# Substitutions in a minibinder against a HicB-like antitoxin

The target is a HicB-like antitoxin domain-containing protein from Bacillota, possibly just one domain of it. The binder is a helical minibinder of 63 residues.

Target sequence: MVSAYPACFFKEETGYTVVFPDLNWLSTCGETLEEALAMAIDCLAGYLYTCEKEDIVFPSPSQMEKVNLEDIAEQLEISVKESFINIVSVCRRL

Starting binder: NRLIEILEEIKKETKSKAVKIMAKFYIKFQEEGDRTAVFLVLQNIMKQYPDKKDELEEAFKEN

Predicted structure:
Amino acid sequence: MVSAYPACFFKEETGYTVVFPDLNWLSTCGETLEEALAMAIDCLAGYLYTCEKEDIVFPSPSQMEKVNLEDIAEQLEISVKESFINIVSVCRRL
Amino acid sequence: NRLIEILEEIKKETKSKAVKIMAKFYIKFQEEGDRTAVFLVLQNIMKQYPDKKDELEEAFKEN
Repeated sequence: MVSAYPACFFKEETGYTVVFPDLNWLSTCGETLEEALAMAIDCLAGYLYTCEKEDIVFPSPSQMEKVNLEDIAEQLEISVKESFINIVSVCRRL
Repeated sequence: NRLIEILEEIKKETKSKAVKIMAKFYIKFQEEGDRTAVFLVLQNIMKQYPDKKDELEEAFKEN
């Protein structure tokens, strides 16, 4: 079973800050795009594992086209320059 | 509130924008009384800022 959520990747001087708007602003970072993606996958998996263990209903993922990077960047006080949205997914076993 | 005090410290000390973002929202969720959101964000902050993990766990249990 695959769970997928949009994540905002905000470019830093080195690497990226990654934010999940649907997961209570769950955030992580990496010094490269590849590291930032790996960290995003890891923290998504951990968040959903905790939801399962505590019988918390999974948040509904936003439609990618409805995620507004400019509005989110303004709210977070972070630069939108060179930012993008990517779908981050995890494969759940049980 | 001791949780809020620790989170303000983390916000000032951390170089990570991700940790600053989470600390900001954890404080907001705590002020709003949203215990589920607080619990979920706390798990990730402790993972990413382990220097304060024990202090955060202790303060959360006291609230």

All structures and binding effects described here come from computation, and none has been measured.

## The site

The binder meets the target with helices 2 and 3. Helix 2 lies across target residues N24, W25, S27, T28 and L76, and reaches E12 and I78. Helix 3 covers a largely nonpolar target patch of Y47, T50, C51 and I56, with polar links to D42 and the backbone of S27.

Each variant is made from the running best, initially the starting binder, and compared with it. Substitutions always refer to the binder.

## F39E

F39E is predicted to be severely damaging. Binder F39, on helix 3, rests against target T50 and E54. Glutamate would remove the ring and put a negative charge near E54, a plausible penalty, but the variant cannot be placed reliably, so its contacts are unknown. F39 stays.

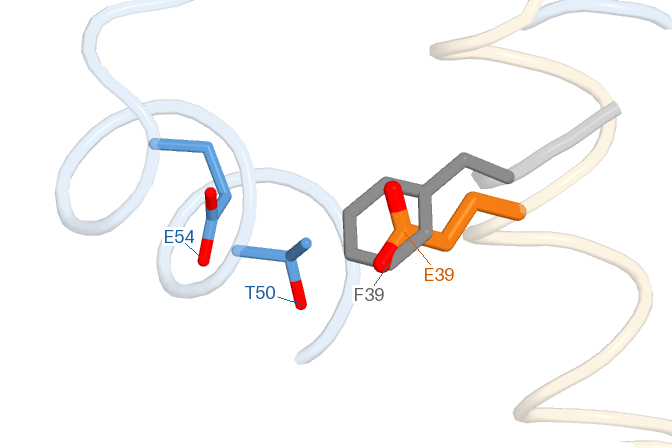
F39E overlaid on the earlier pose beside target T50 and E54, with the old side chain gray, the new one orange and target residues blue. In every panel, a dashed line is a polar contact in that particular model; the text goes by what most predictions agree on, which may be fewer bonds.

## F25S/T36W

With F25S/T36W, predicted affinity decreases. On helix 2, binder F25 touches target W25 and L76, whereas serine reaches only W25. On helix 3, W36 meets target I56 as threonine does. Lost nonpolar coverage of L76 is a likely cost, although the two substitutions are not separated. Neither is kept.

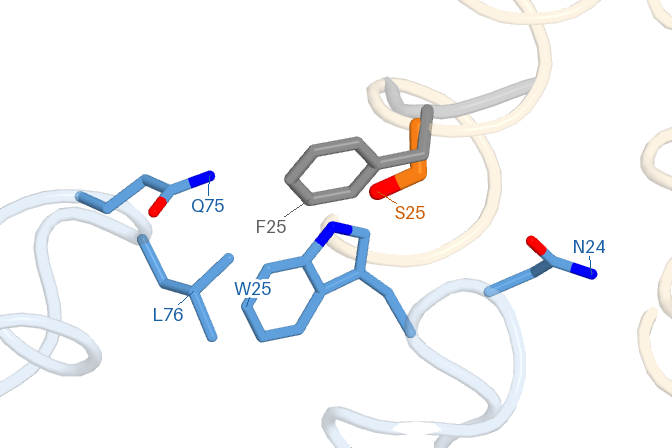
F25S with target N24, W25, Q75 and L76.

## K17R/F29Y

K17R/F29Y, both on helix 2, is expected to reduce affinity. Binder R17 preserves lysine's salt bridge to target E12 and its packing against E12 and I78, while Y29 still lies against target N24. These contacts do not explain the decline, and the starting binder remains the running best.

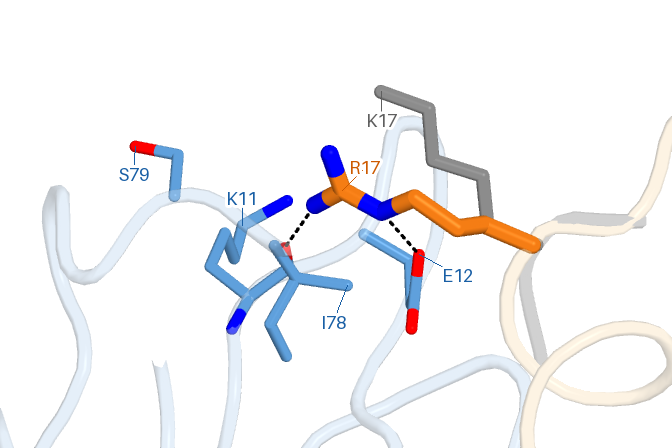
K17R near target E12 and I78, with the old binder overlaid on the new pose.

## F25Y/F29Y

F25Y/F29Y is expected to enhance affinity. Both rings keep their packing, binder Y25 against target W25 and L76, and Y29 against target N24. Each also gains a hydrogen bond, Y25 to target Q75 and Y29 to N24. Tyrosine seems to suit a surface where amides border nonpolar side chains, though neither substitution can be credited alone. This variant becomes the running best.

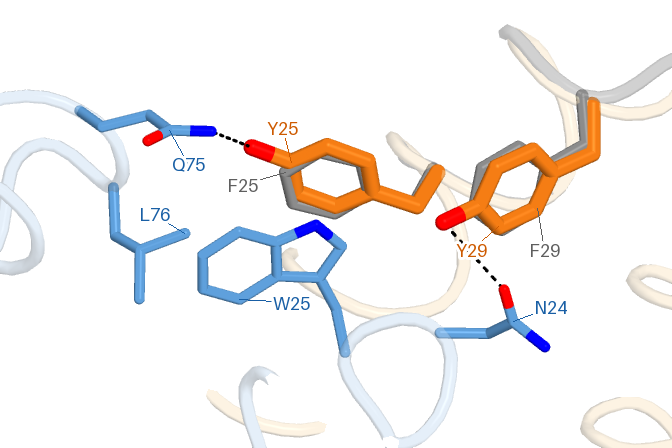
F25Y/F29Y with target N24, W25, Q75 and L76.

## A37L/L40F

The modelled interaction gets much weaker with A37L/L40F, on helix 3. In the running best, binder L40 sits against target Y47, T50, C51 and I56. In the variant, L37 takes over much of that patch, and F40 meets target L26, G46 and Y47. Binder Y29 also loses target N24, and F39 loses target T50. Together the larger side chains may crowd the interface out of its arrangement. Both are discarded.

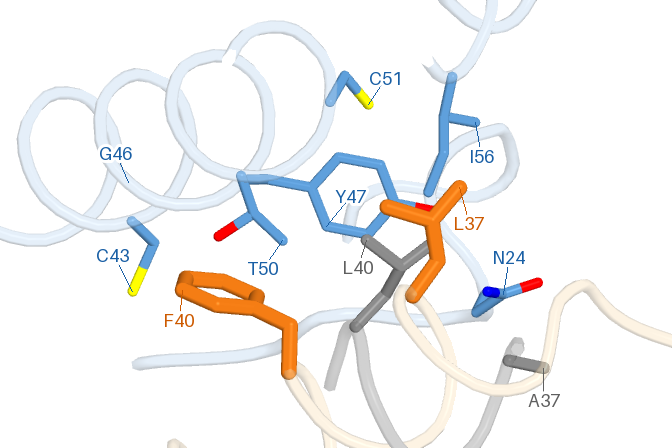
A37L/L40F among target G46, Y47, T50, C51 and I56.

## Y29Q/F39H

Y29Q/F39H is inferior by the score. Binder Q29 has no lasting contact with the target, and H39 exchanges packing against target T50, E54 and I56 for a hydrogen bond to E54. Binder Y25 leaves target Q75 and L76 and bonds to N24. New polar links, including a salt bridge from binder K24 to target E77, apparently fail to repay the lost packing. The running best stands.

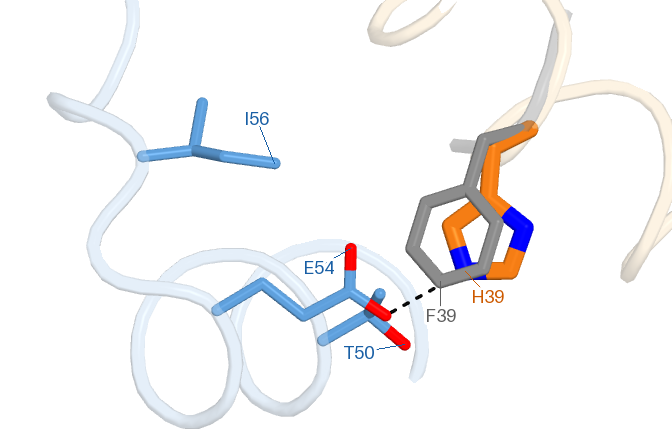
F39H beside target T50, E54 and I56.

## K17R

Made alone, K17R decreases predicted affinity. Arginine keeps the contact with target I78 and replaces packing against target E12 with a salt bridge, while binder N44 loses its hydrogen bond to the backbone of target S27. The cause is unclear, but conserving charge evidently does not guarantee an equivalent design. Lysine stays.

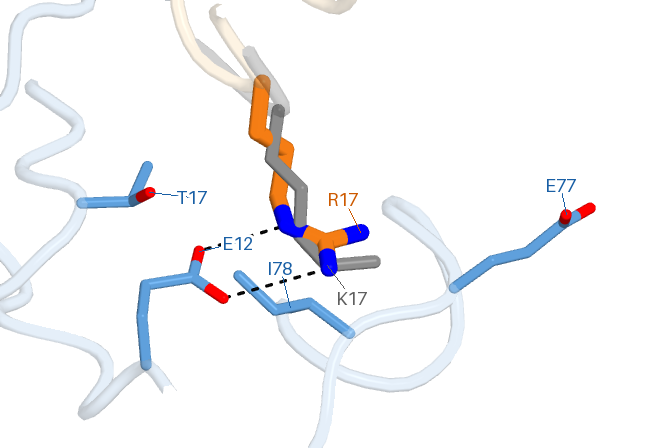
K17R with target E12, T17, E77 and I78.

## V38A/V41L

V38A/V41L, on helix 3, is predicted to be advantageous. Binder position 38 has no persistent target contact before or after. V41 only grazes the target, whereas the longer leucine settles against target N24. Binder A37 also gains contact with N24, and M22 with target L26, although N44 loses its bond to the target S27 backbone. Closer packing may account for the gain, and both substitutions are carried forward.

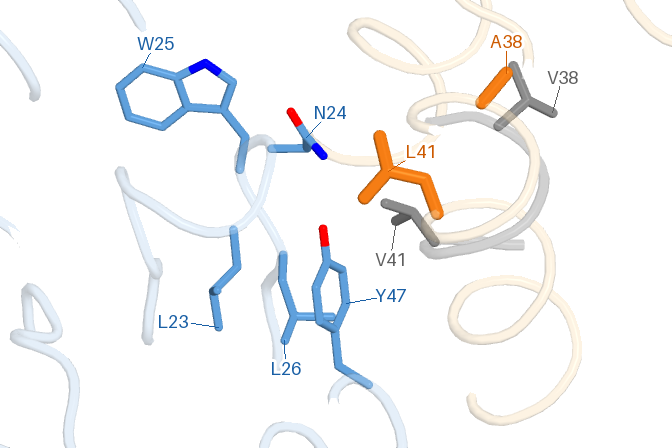
V38A/V41L with target L23, N24, W25, L26 and Y47.

## M22Q/Y25K

With M22Q/Y25K on helix 2, the modelled interaction gets weaker. Binder Q22 gains a hydrogen bond to the backbone of target S27 but gives up methionine's contact with L26. K25 retains target W25 while losing L76 and the bond to Q75. Reduced nonpolar contact here probably outweighs the gains, which include a salt bridge from binder K17 to target E12. The pair is dropped.

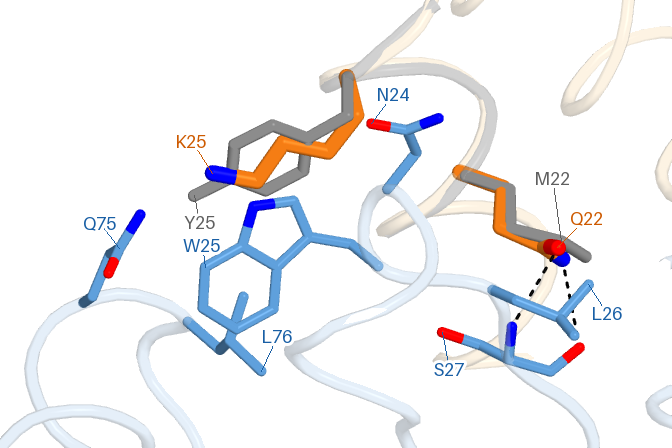
M22Q/Y25K near target W25, L26, S27, Q75 and L76.

## K17E/Y29N

Predicted affinity decreases sharply with K17E/Y29N. Binder E17 loses lysine's packing against target I78 and brings a negative charge near target E12. The short N29 scarcely reaches target N24, which now bonds to the backbone of binder A37. Charge repulsion and loss of the ring could both contribute. Neither substitution is retained.

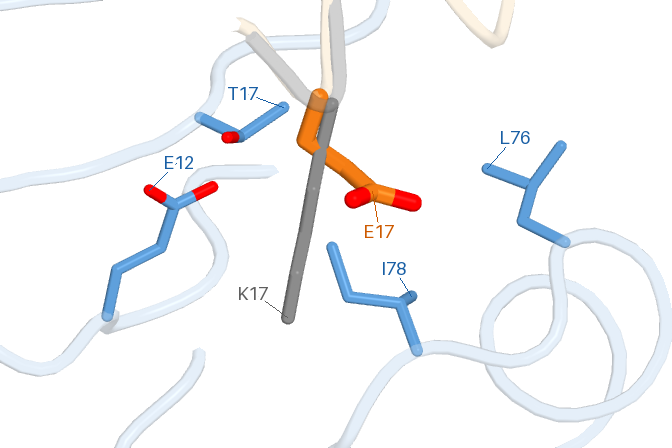
K17E with target E12, T17, L76 and I78.

## Y29L/A37L

Y29L/A37L is predicted to be tolerated, with essentially no net change. Binder L29 lies against target N24 without a hydrogen bond, and L37 only brushes the target. Elsewhere, binder L41 gains target L26 and Q43 bonds to target T50, while F39 loses target E54. Gains and losses may cancel. A37L is thus acceptable in some settings, but the running best is unchanged.

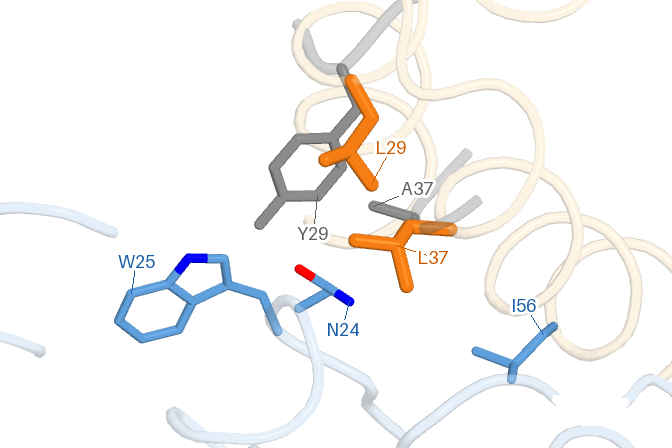
Y29L/A37L beside target N24, W25 and I56.

## Q48N

Q48N is expected to reduce affinity. Binder Q48, on helix 3, hydrogen-bonds to target T28 and the backbone of S27, and also packs against T28. Asparagine carries the same amide on a side chain one carbon shorter and loses these interactions, suggesting that reach matters at this strand. Q48 stays.

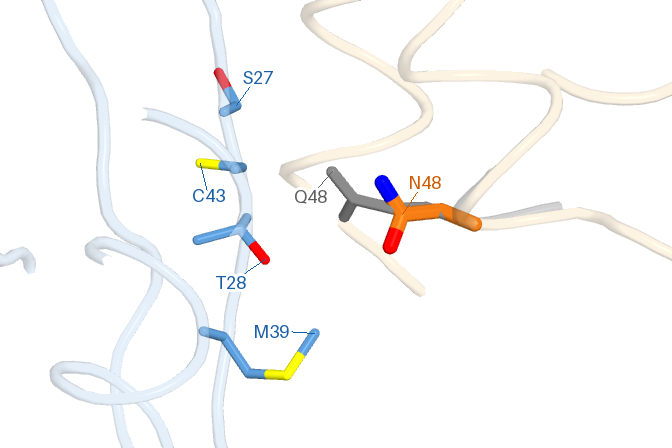
Q48N with target S27, T28, M39 and C43.

## N44S

Predicted affinity increases with N44S. Binder N44, on helix 3, rests against target L26, whereas serine only skims L26 and S27. No new contact explains the improvement, though a smaller residue may fit more easily beside the strand. S44 joins the running best.

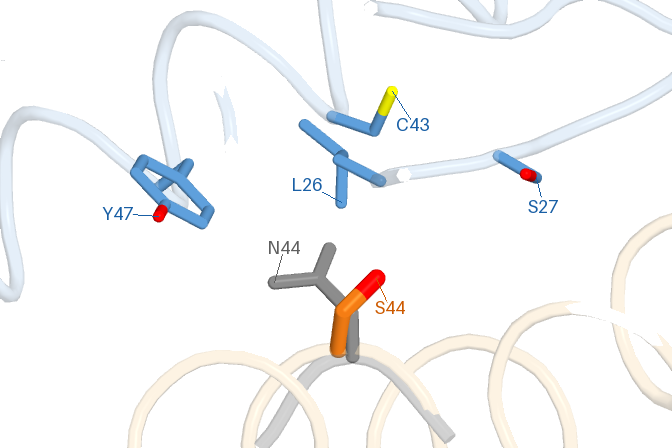
N44S near target L26, S27, C43 and Y47.

## A37I/K47L

A37I/K47L, on helix 3, is predicted to be damaging. Leucine cannot form the salt bridge between binder K47 and target D42. I37 still touches target N24, but binder Y29 loses its hydrogen bond to that residue and L41 its packing there; F39 also loses target E54. Either the missing charge pair or crowding around N24 could be responsible. Both substitutions are rejected.

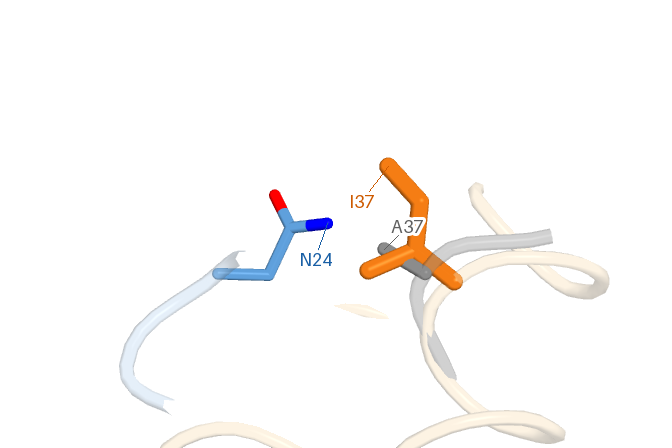
A37I beside target N24.

## I10V/N63Q

I10V/N63Q is superior by the score. Binder position 10 lies in helix 1 and position 63 at the C-terminus, and neither holds a contact with the target before or after. The interface offers no explanation, although an effect on the binder's own fold is possible. The pair is carried forward.

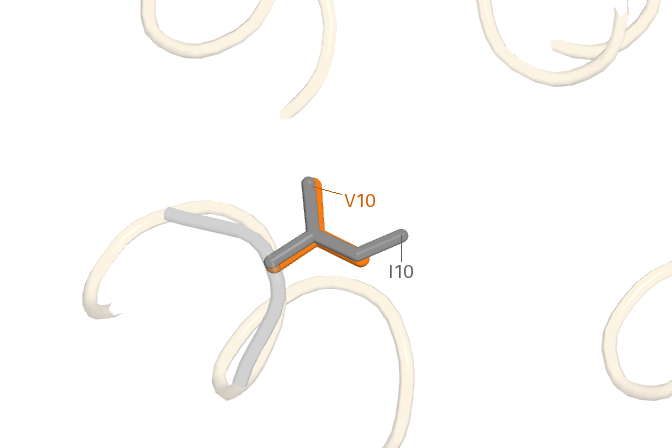
I10V, with no target residue close enough to be drawn.

## A18V/Q48E

A18V/Q48E is expected to reduce affinity greatly. On helix 2, binder V18 adds target C29 to alanine's contacts with S27 and T28. E48 keeps its interactions with target T28 but loses the bond to the S27 backbone, perhaps because glutamate lacks glutamine's hydrogen-bond donor. Extra bulk or a new charge against this strand could each be costly. Neither substitution is kept.

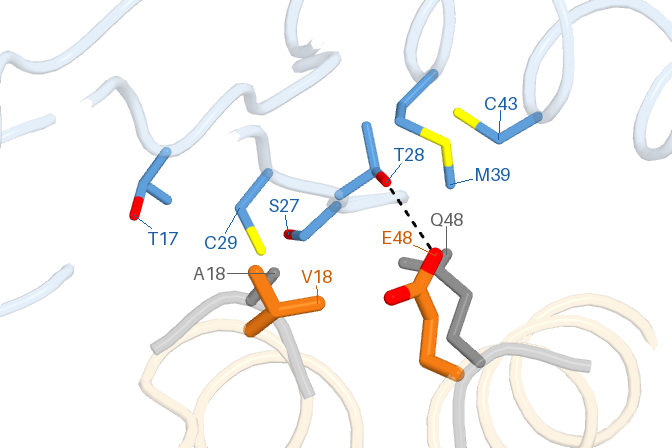
A18V/Q48E with target T17, S27, T28, C29, M39 and C43.

## The final design

The overall best carries I10V/F25Y/F29Y/V38A/V41L/N44S/N63Q. It is far superior to the starting binder by the score, and its interface is predicted with confidence.

Final sequence: NRLIEILEEVKKETKSKAVKIMAKYYIKYQEEGDRTAAFLLLQSIMKQYPDKKDELEEAFKEQ

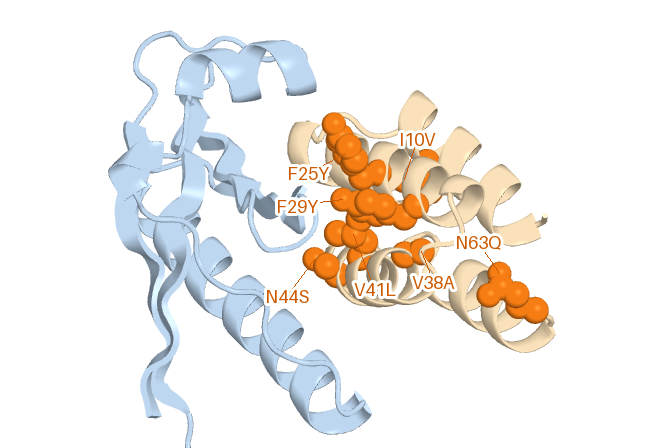
The whole final complex, with the target pale blue, the binder pale orange and side chains that differ from the start as orange spheres.

## What this target wants from a binder

On helix 2, the predictions favor the tyrosine pair: Y25 covers target W25 and L76 and bonds to Q75, while Y29 packs against and bonds to target N24. Leucine at 29 is tolerated alongside A37L. Lysine is preferred at binder position 17, near target E12 and I78, and binder A18, I21 and M22 supply further packing.

On helix 3, they favor F39 against target T50 and E54, and L40 on the nonpolar patch around target Y47 and I56. Binder K47 provides a positive charge for target D42, and Q48 an amide long enough to reach target S27 and T28. A small serine is favored at 44, as is L41 together with A38.

The predictions argue against glutamate at 39, arginine at 17 and a shortened amide at 48. With less certainty, because the substitutions come in pairs, they also disfavor acids at 17 and 48, losing the ring at 25 or the charge at 47, and enlarging 37 and 40 together. Variants that give up aromatic packing at 25 or 39 fare worse even when they gain hydrogen bonds.